Mutating a minibinder against RNA polymerase subunit Rpo8

A phenylalanine in a loop, beside strands rich in hydrophobic side chains, marks this site on DNA-directed RNA polymerase subunit Rpo8 from Sulfolobaceae.

Target sequence: MLSKNSYEYQELCRITSIEQGAIRGIDVIKLDCGKIKIDVDMISQINVFTANQQVKFIISKNKPEFTNNDFCAHGYVVTEKHQESYVTIISLFGPLIRIVSDESFCNKYNISIMDHVYVCIIKT

Starting binder: GEKELFKKLFKLIEEGKYEKAFEALEKYVKENNLSAEEFAENESAFFYSLLEMIEGYSEEEKEEIKEAIEELFMRIYEKMNQ

The 82-residue binder meets the target through helices 3 and 4. Every structure and outcome here comes from computer prediction, not from an experiment. Each mutant is compared with the template, the best design so far.

1. Binder Ala36, in helix 3, grazes target Val78 and Thr79. How does predicted affinity compare after changing alanine 36 to glycine? Result: It is roughly unchanged, and the template stays. Glycine only brushes Thr79, so the lost methyl group probably contributes little.

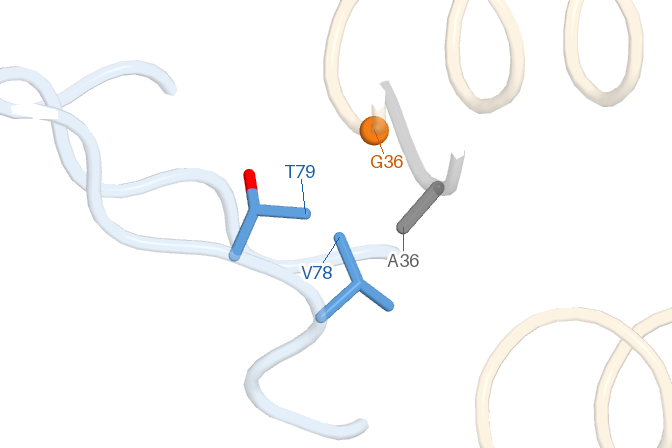
Alanine 36 to glycine near target Val78 and Thr79, with the old side chain gray, the new residue orange and the target's residues blue. The close-ups each come from a single predicted structure, whose polar contacts are dashed; some don't hold up in repeat predictions, and the text doesn't count them.

2. Binder Glu41, in helix 3, lightly touches target Arg98. If we change glutamate 41 to tyrosine, do we lose predicted affinity? Result: No, it holds, and the template stays. The ring packs against target Leu96, but contacts shift elsewhere too, with no net benefit.

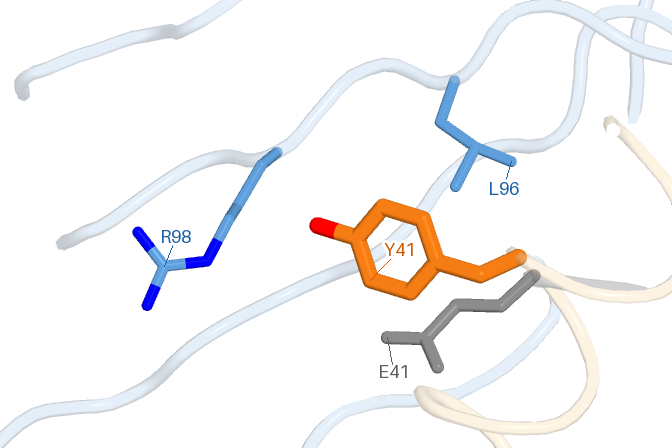
Glutamate 41 to tyrosine, with target Leu96 and Arg98.

3. Binder Glu41 lies near target Arg98, Glu43 in helix 3 hydrogen-bonds to target Ser91 and touches Phe93, and Tyr77 in helix 4 rests on target Val78 and Met114. How is modelled binding affected by glutamate 41 to leucine, glutamate 43 to aspartate and tyrosine 77 to phenylalanine? Result: It weakens, and the template stays. No reliable pose emerges. The shorter aspartate may miss Ser91, but no mutation is isolated.

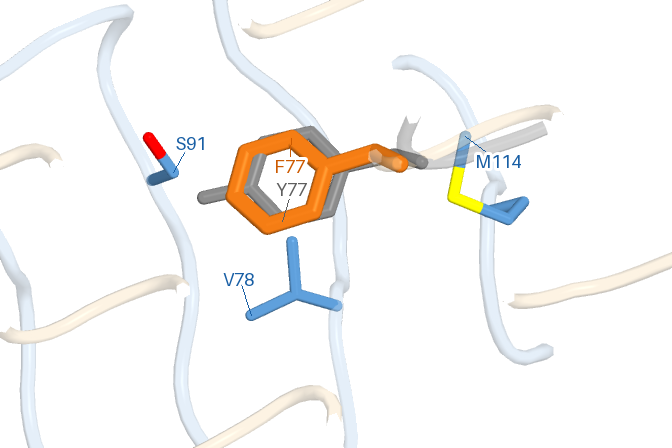
Tyrosine 77 to phenylalanine, with target Val78, Ser91 and Met114.

4. Binder Tyr48, in helix 3, leans on target Ile23 and Ile26 and hydrogen-bonds to Asp41. Does tyrosine 48 to glycine hurt predicted binding? Result: No, it is essentially neutral, and the template stays. Glycine loses those contacts, while binder Glu37 gains a salt bridge to target Arg98 that may compensate.

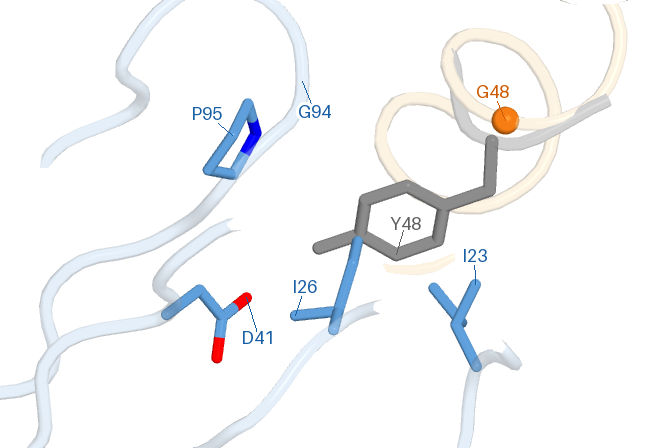
Tyrosine 48 to glycine, with target Ile23, Ile26 and Asp41.

5. Binder Glu55, in a loop, and Lys62, in helix 4, make no lasting target contact, while Tyr77 touches target Val78 and Met114. How does predicted affinity compare with glutamate 55 to lysine, lysine 62 to glutamine and tyrosine 77 to valine? Result: It is higher, and this mutant becomes the template. Val77 keeps both partners and adds target Tyr76, while the other two remain out of contact. Compact valine may fit these strands better, though the credit cannot be divided.

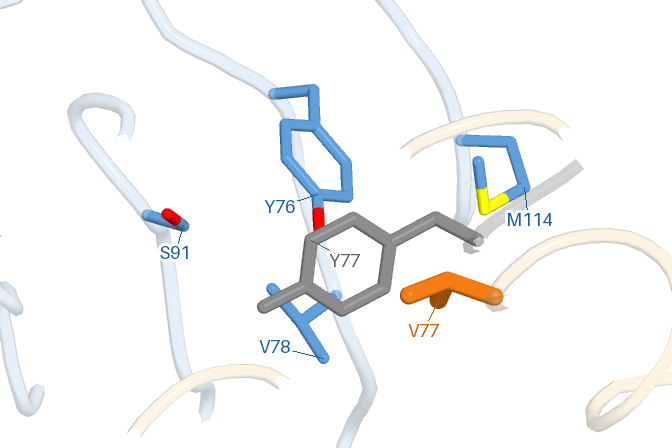
Tyrosine 77 to valine, with target Tyr76, Val78 and Met114.

6. Binder Glu70, in helix 4, lies against target Phe93. If we change glutamate 70 to leucine, do we lose predicted affinity? Result: Yes, it falls, and the template stays. Leucine still touches Phe93, so the contacts do not explain the loss.

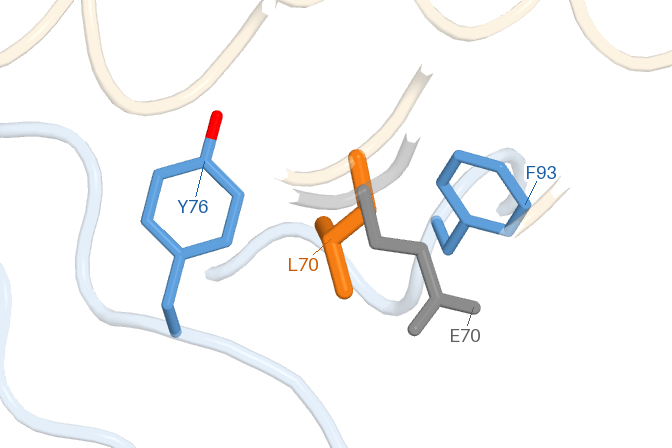
Glutamate 70 to leucine, with target Tyr76 and Phe93.

7. Binder Met74, in helix 4, contacts target Tyr76, Phe93, Met114 and His116. How is modelled binding affected by methionine 74 to glutamine? Result: It becomes much more favorable, and this mutant is the new template. Gln74 retains only Phe93, but the binder shifts, bringing its Ala36 onto target Met114 and its Phe47 onto target Ile43. The gain may come from this repositioning.

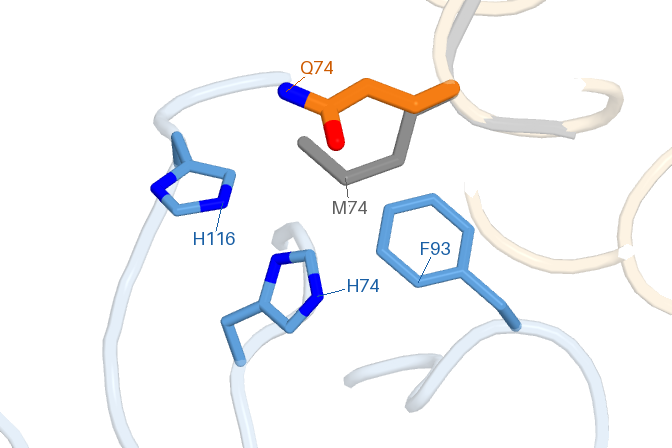
Methionine 74 to glutamine, with the old binder laid onto the new pose beside target His74, Phe93 and His116.

8. Binder Ala36 touches target Met114, Phe47 in helix 3 covers target Ile43, Gly94 and Pro95, and Val77 meets target Tyr76. Do alanine 36 to proline, phenylalanine 47 to leucine and valine 77 to leucine hurt predicted binding? Result: Yes, badly, and the template stays. The model finds no trustworthy pose. Proline could disturb helix 3, or either leucine could fit poorly.

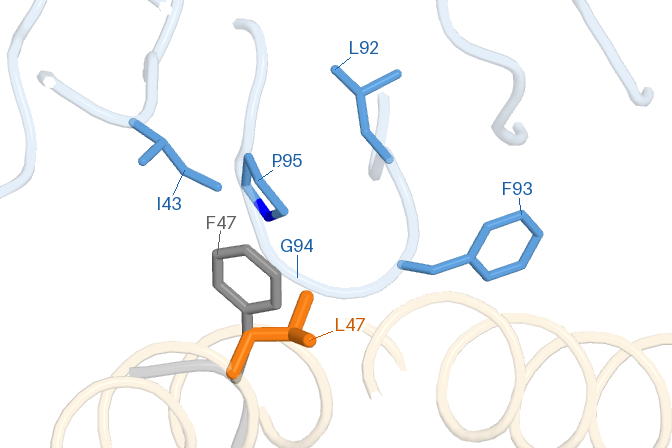
Phenylalanine 47 to leucine, laid onto the template's pose beside target Ile43, Phe93, Gly94 and Pro95.

9. Binder Asn81, near the end of helix 4, rests on target Met114. How does predicted affinity compare after asparagine 81 to leucine? Result: It is far lower, and the template stays. Leucine also touches Met114, leaving no obvious explanation. Asparagine hydrogen-bonds to the target's Val78 backbone in some earlier models, so its polar amide may matter.

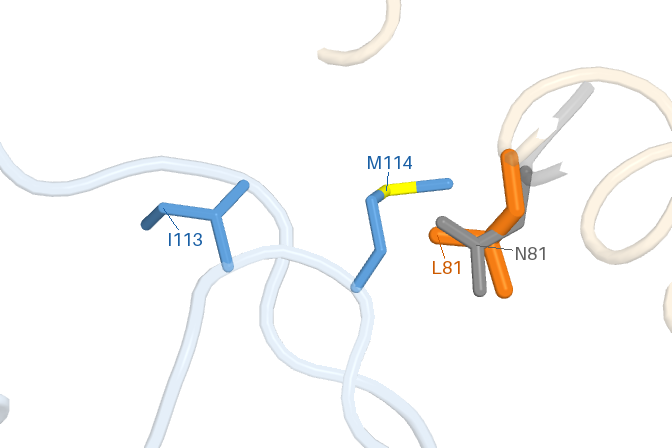
Asparagine 81 to leucine, with target Ile113 and Met114.

10. Binder Glu43 hydrogen-bonds to target Tyr76 and Ser91, Lys66 in helix 4 grazes target Ile43, and Glu70 hydrogen-bonds to target His74. Both glutamates also touch target Phe93. With glutamate 43 to arginine, lysine 66 to proline and glutamate 70 to glutamine, do we lose predicted affinity? Result: Yes, it drops sharply, and the template stays. No dependable pose is found. Reversing the charge at 43 and putting proline in a helix are both plausible causes.

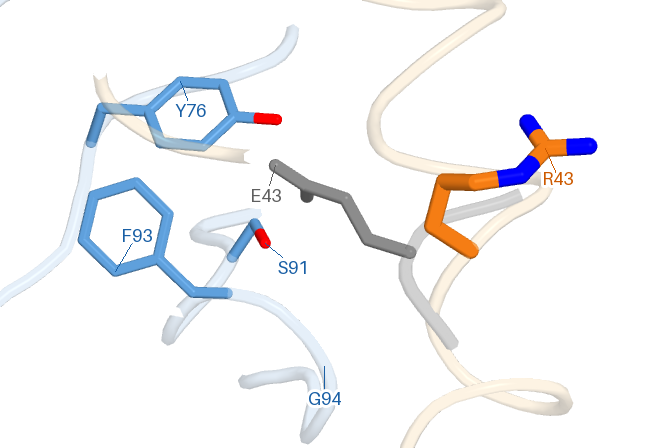
Glutamate 43 to arginine, laid onto the template's pose beside target Tyr76, Ser91 and Phe93.

11. Binder Phe47 covers target Ile43, Gly94 and Pro95, and Gln74 touches target Phe93. How is modelled binding affected by phenylalanine 47 to methionine and glutamine 74 to lysine? Result: It weakens, and the template stays. The pose shifts, with Met47 on target Phe93 and Lys74 against target Tyr76, Phe93 and Met114. Losing the ring or placing a charge among hydrophobic groups may be responsible.

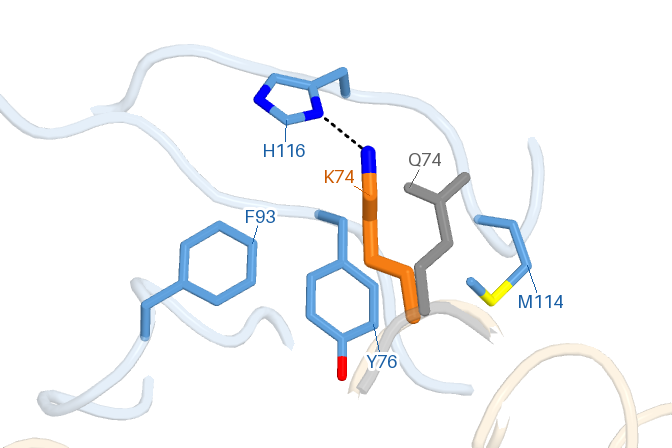
Glutamine 74 to lysine, with the old binder laid onto the new pose beside target Tyr76, Phe93, Met114 and His116.

12. Binder Ala36 sits against target Met114. Does alanine 36 to valine hurt predicted binding? Result: No, it helps, and this mutant becomes the template. Valine keeps Met114 and reaches target Val78, as binder Glu37 now does too. The extra methyl groups probably fill space on this hydrophobic patch.

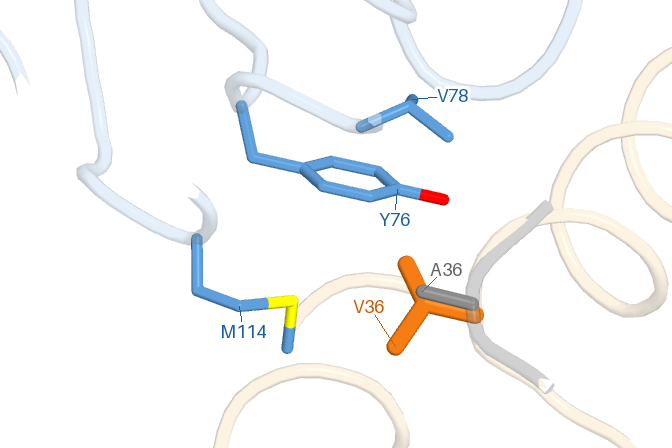
Alanine 36 to valine, with target Tyr76, Val78 and Met114.

13. Binder Tyr48 touches target Ile23 and Ile26 and hydrogen-bonds to Asp41, while Leu51, also in helix 3, meets target Ile43. How does predicted affinity compare with tyrosine 48 to phenylalanine and leucine 51 to lysine? Result: It is higher, and both mutations enter the template. The binder shifts and Lys51 has no stable contact. Phe48 loses the hydrogen bond but spreads across target Ile23, Ile26, Ile43, Gly94 and Pro95. Either mutation could drive this rearrangement.

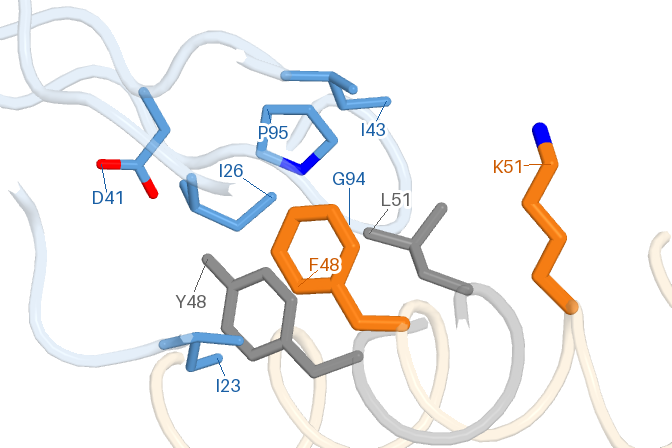
Tyrosine 48 to phenylalanine and leucine 51 to lysine, with target Ile23, Ile26, Asp41, Ile43, Gly94 and Pro95.

14. Binder Val36 now touches target Thr79, Glu43 hydrogen-bonds to target Tyr76 and Ser91, and Phe47 rests on target Phe93. With valine 36 to tyrosine, glutamate 43 to lysine and phenylalanine 47 to glutamine, do we lose predicted affinity? Result: Yes, a great deal, and the template stays. No convincing pose remains. Crowding at 36, charge reversal at 43 or the lost ring at 47 could each contribute.

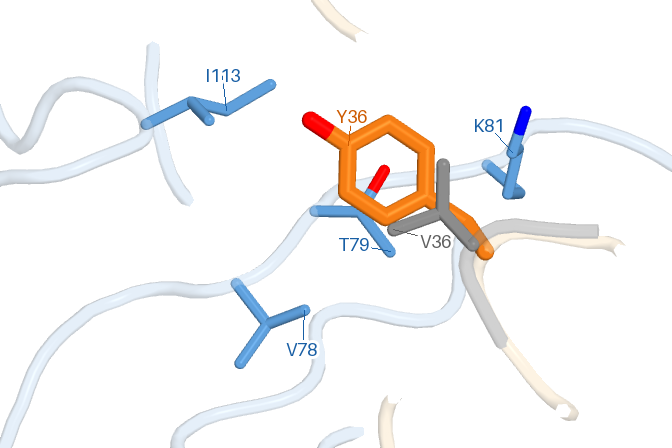
Valine 36 to tyrosine, laid onto the template's pose beside target Val78, Thr79, Lys81 and Ile113.

15. Binder Phe48 contacts target Ile23, Ile26, Ile43, Gly94 and Pro95. How is modelled binding affected by phenylalanine 48 to tyrosine? Result: It is about the same, and the template stays. Tyrosine keeps all but Ile43. The hydroxyl seems unimportant, which suggests that the gain in mutant 13 owes more to Lys51.

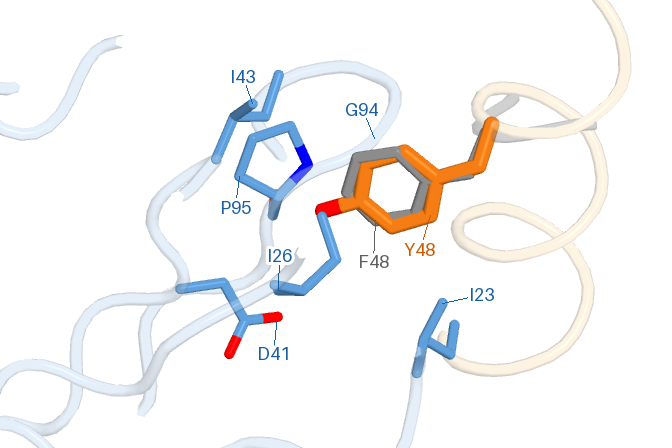
Phenylalanine 48 to tyrosine, with target Ile23, Ile26, Ile43, Gly94 and Pro95.

16. Binder Glu71, in helix 4, has no persistent target contact. Does glutamate 71 to lysine hurt predicted binding? Result: No, it is essentially neutral, and the template stays. Lysine also makes no lasting contact, which probably explains why the charge reversal is tolerated.

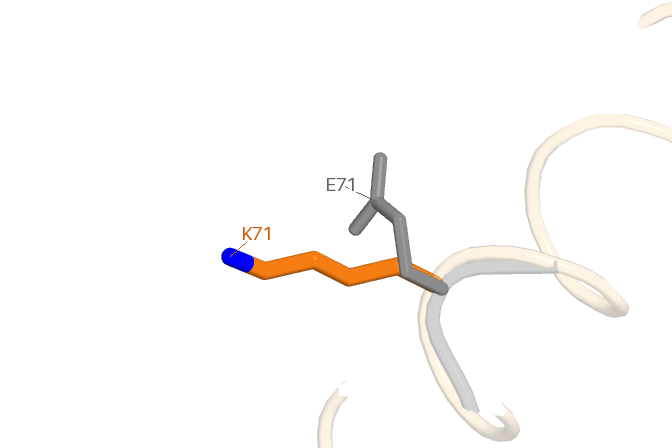
Glutamate 71 to lysine, with no target residue close enough to draw.

The best design is mutant 13, which has a confidently modelled interface and is predicted to bind far better than the starting binder. It carries Val36, Phe48, Lys51, Lys55, Gln62, Gln74 and Val77.

Final binder: GEKELFKKLFKLIEEGKYEKAFEALEKYVKENNLSVEEFAENESAFFFSLKEMIKGYSEEEQEEIKEAIEELFQRIVEKMNQ

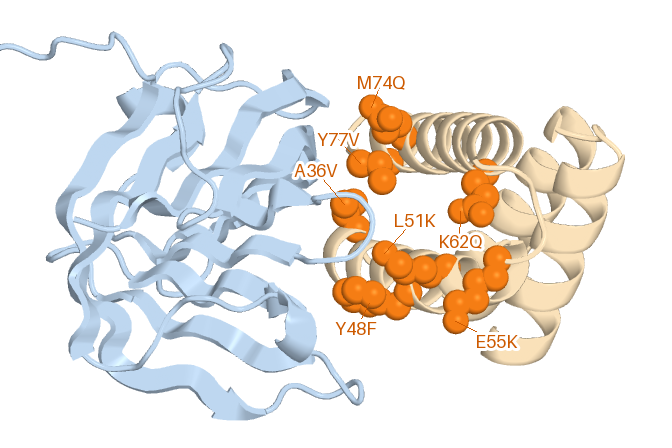
The final complex, with the target pale blue, the binder pale orange and side chains that differ from the start as orange spheres.

For this target, the predictions favor hydrophobic packing interspersed with polar groups. On binder helix 3, they favor valine at 36 beside target Thr79, Glu43 hydrogen-bonding to target Tyr76 and Ser91, and Phe47 on target Phe93. Either phenylalanine or tyrosine suits binder position 48, over target Ile23 and Ile26, alongside lysine at 51.

On helix 4, they favor Glu70 against target Phe93, Gln74 hydrogen-bonding to target His116, compact Val77 on target Tyr76, Val78 and Met114, and Asn81 hydrogen-bonding to target Thr79 and the Val78 backbone.

They argue against leucine at binder positions 70 and 81, even beside hydrophobic partners. Helix prolines and replacements of binder Glu43 or Phe47 also look risky, though these appear only in combination with other mutations.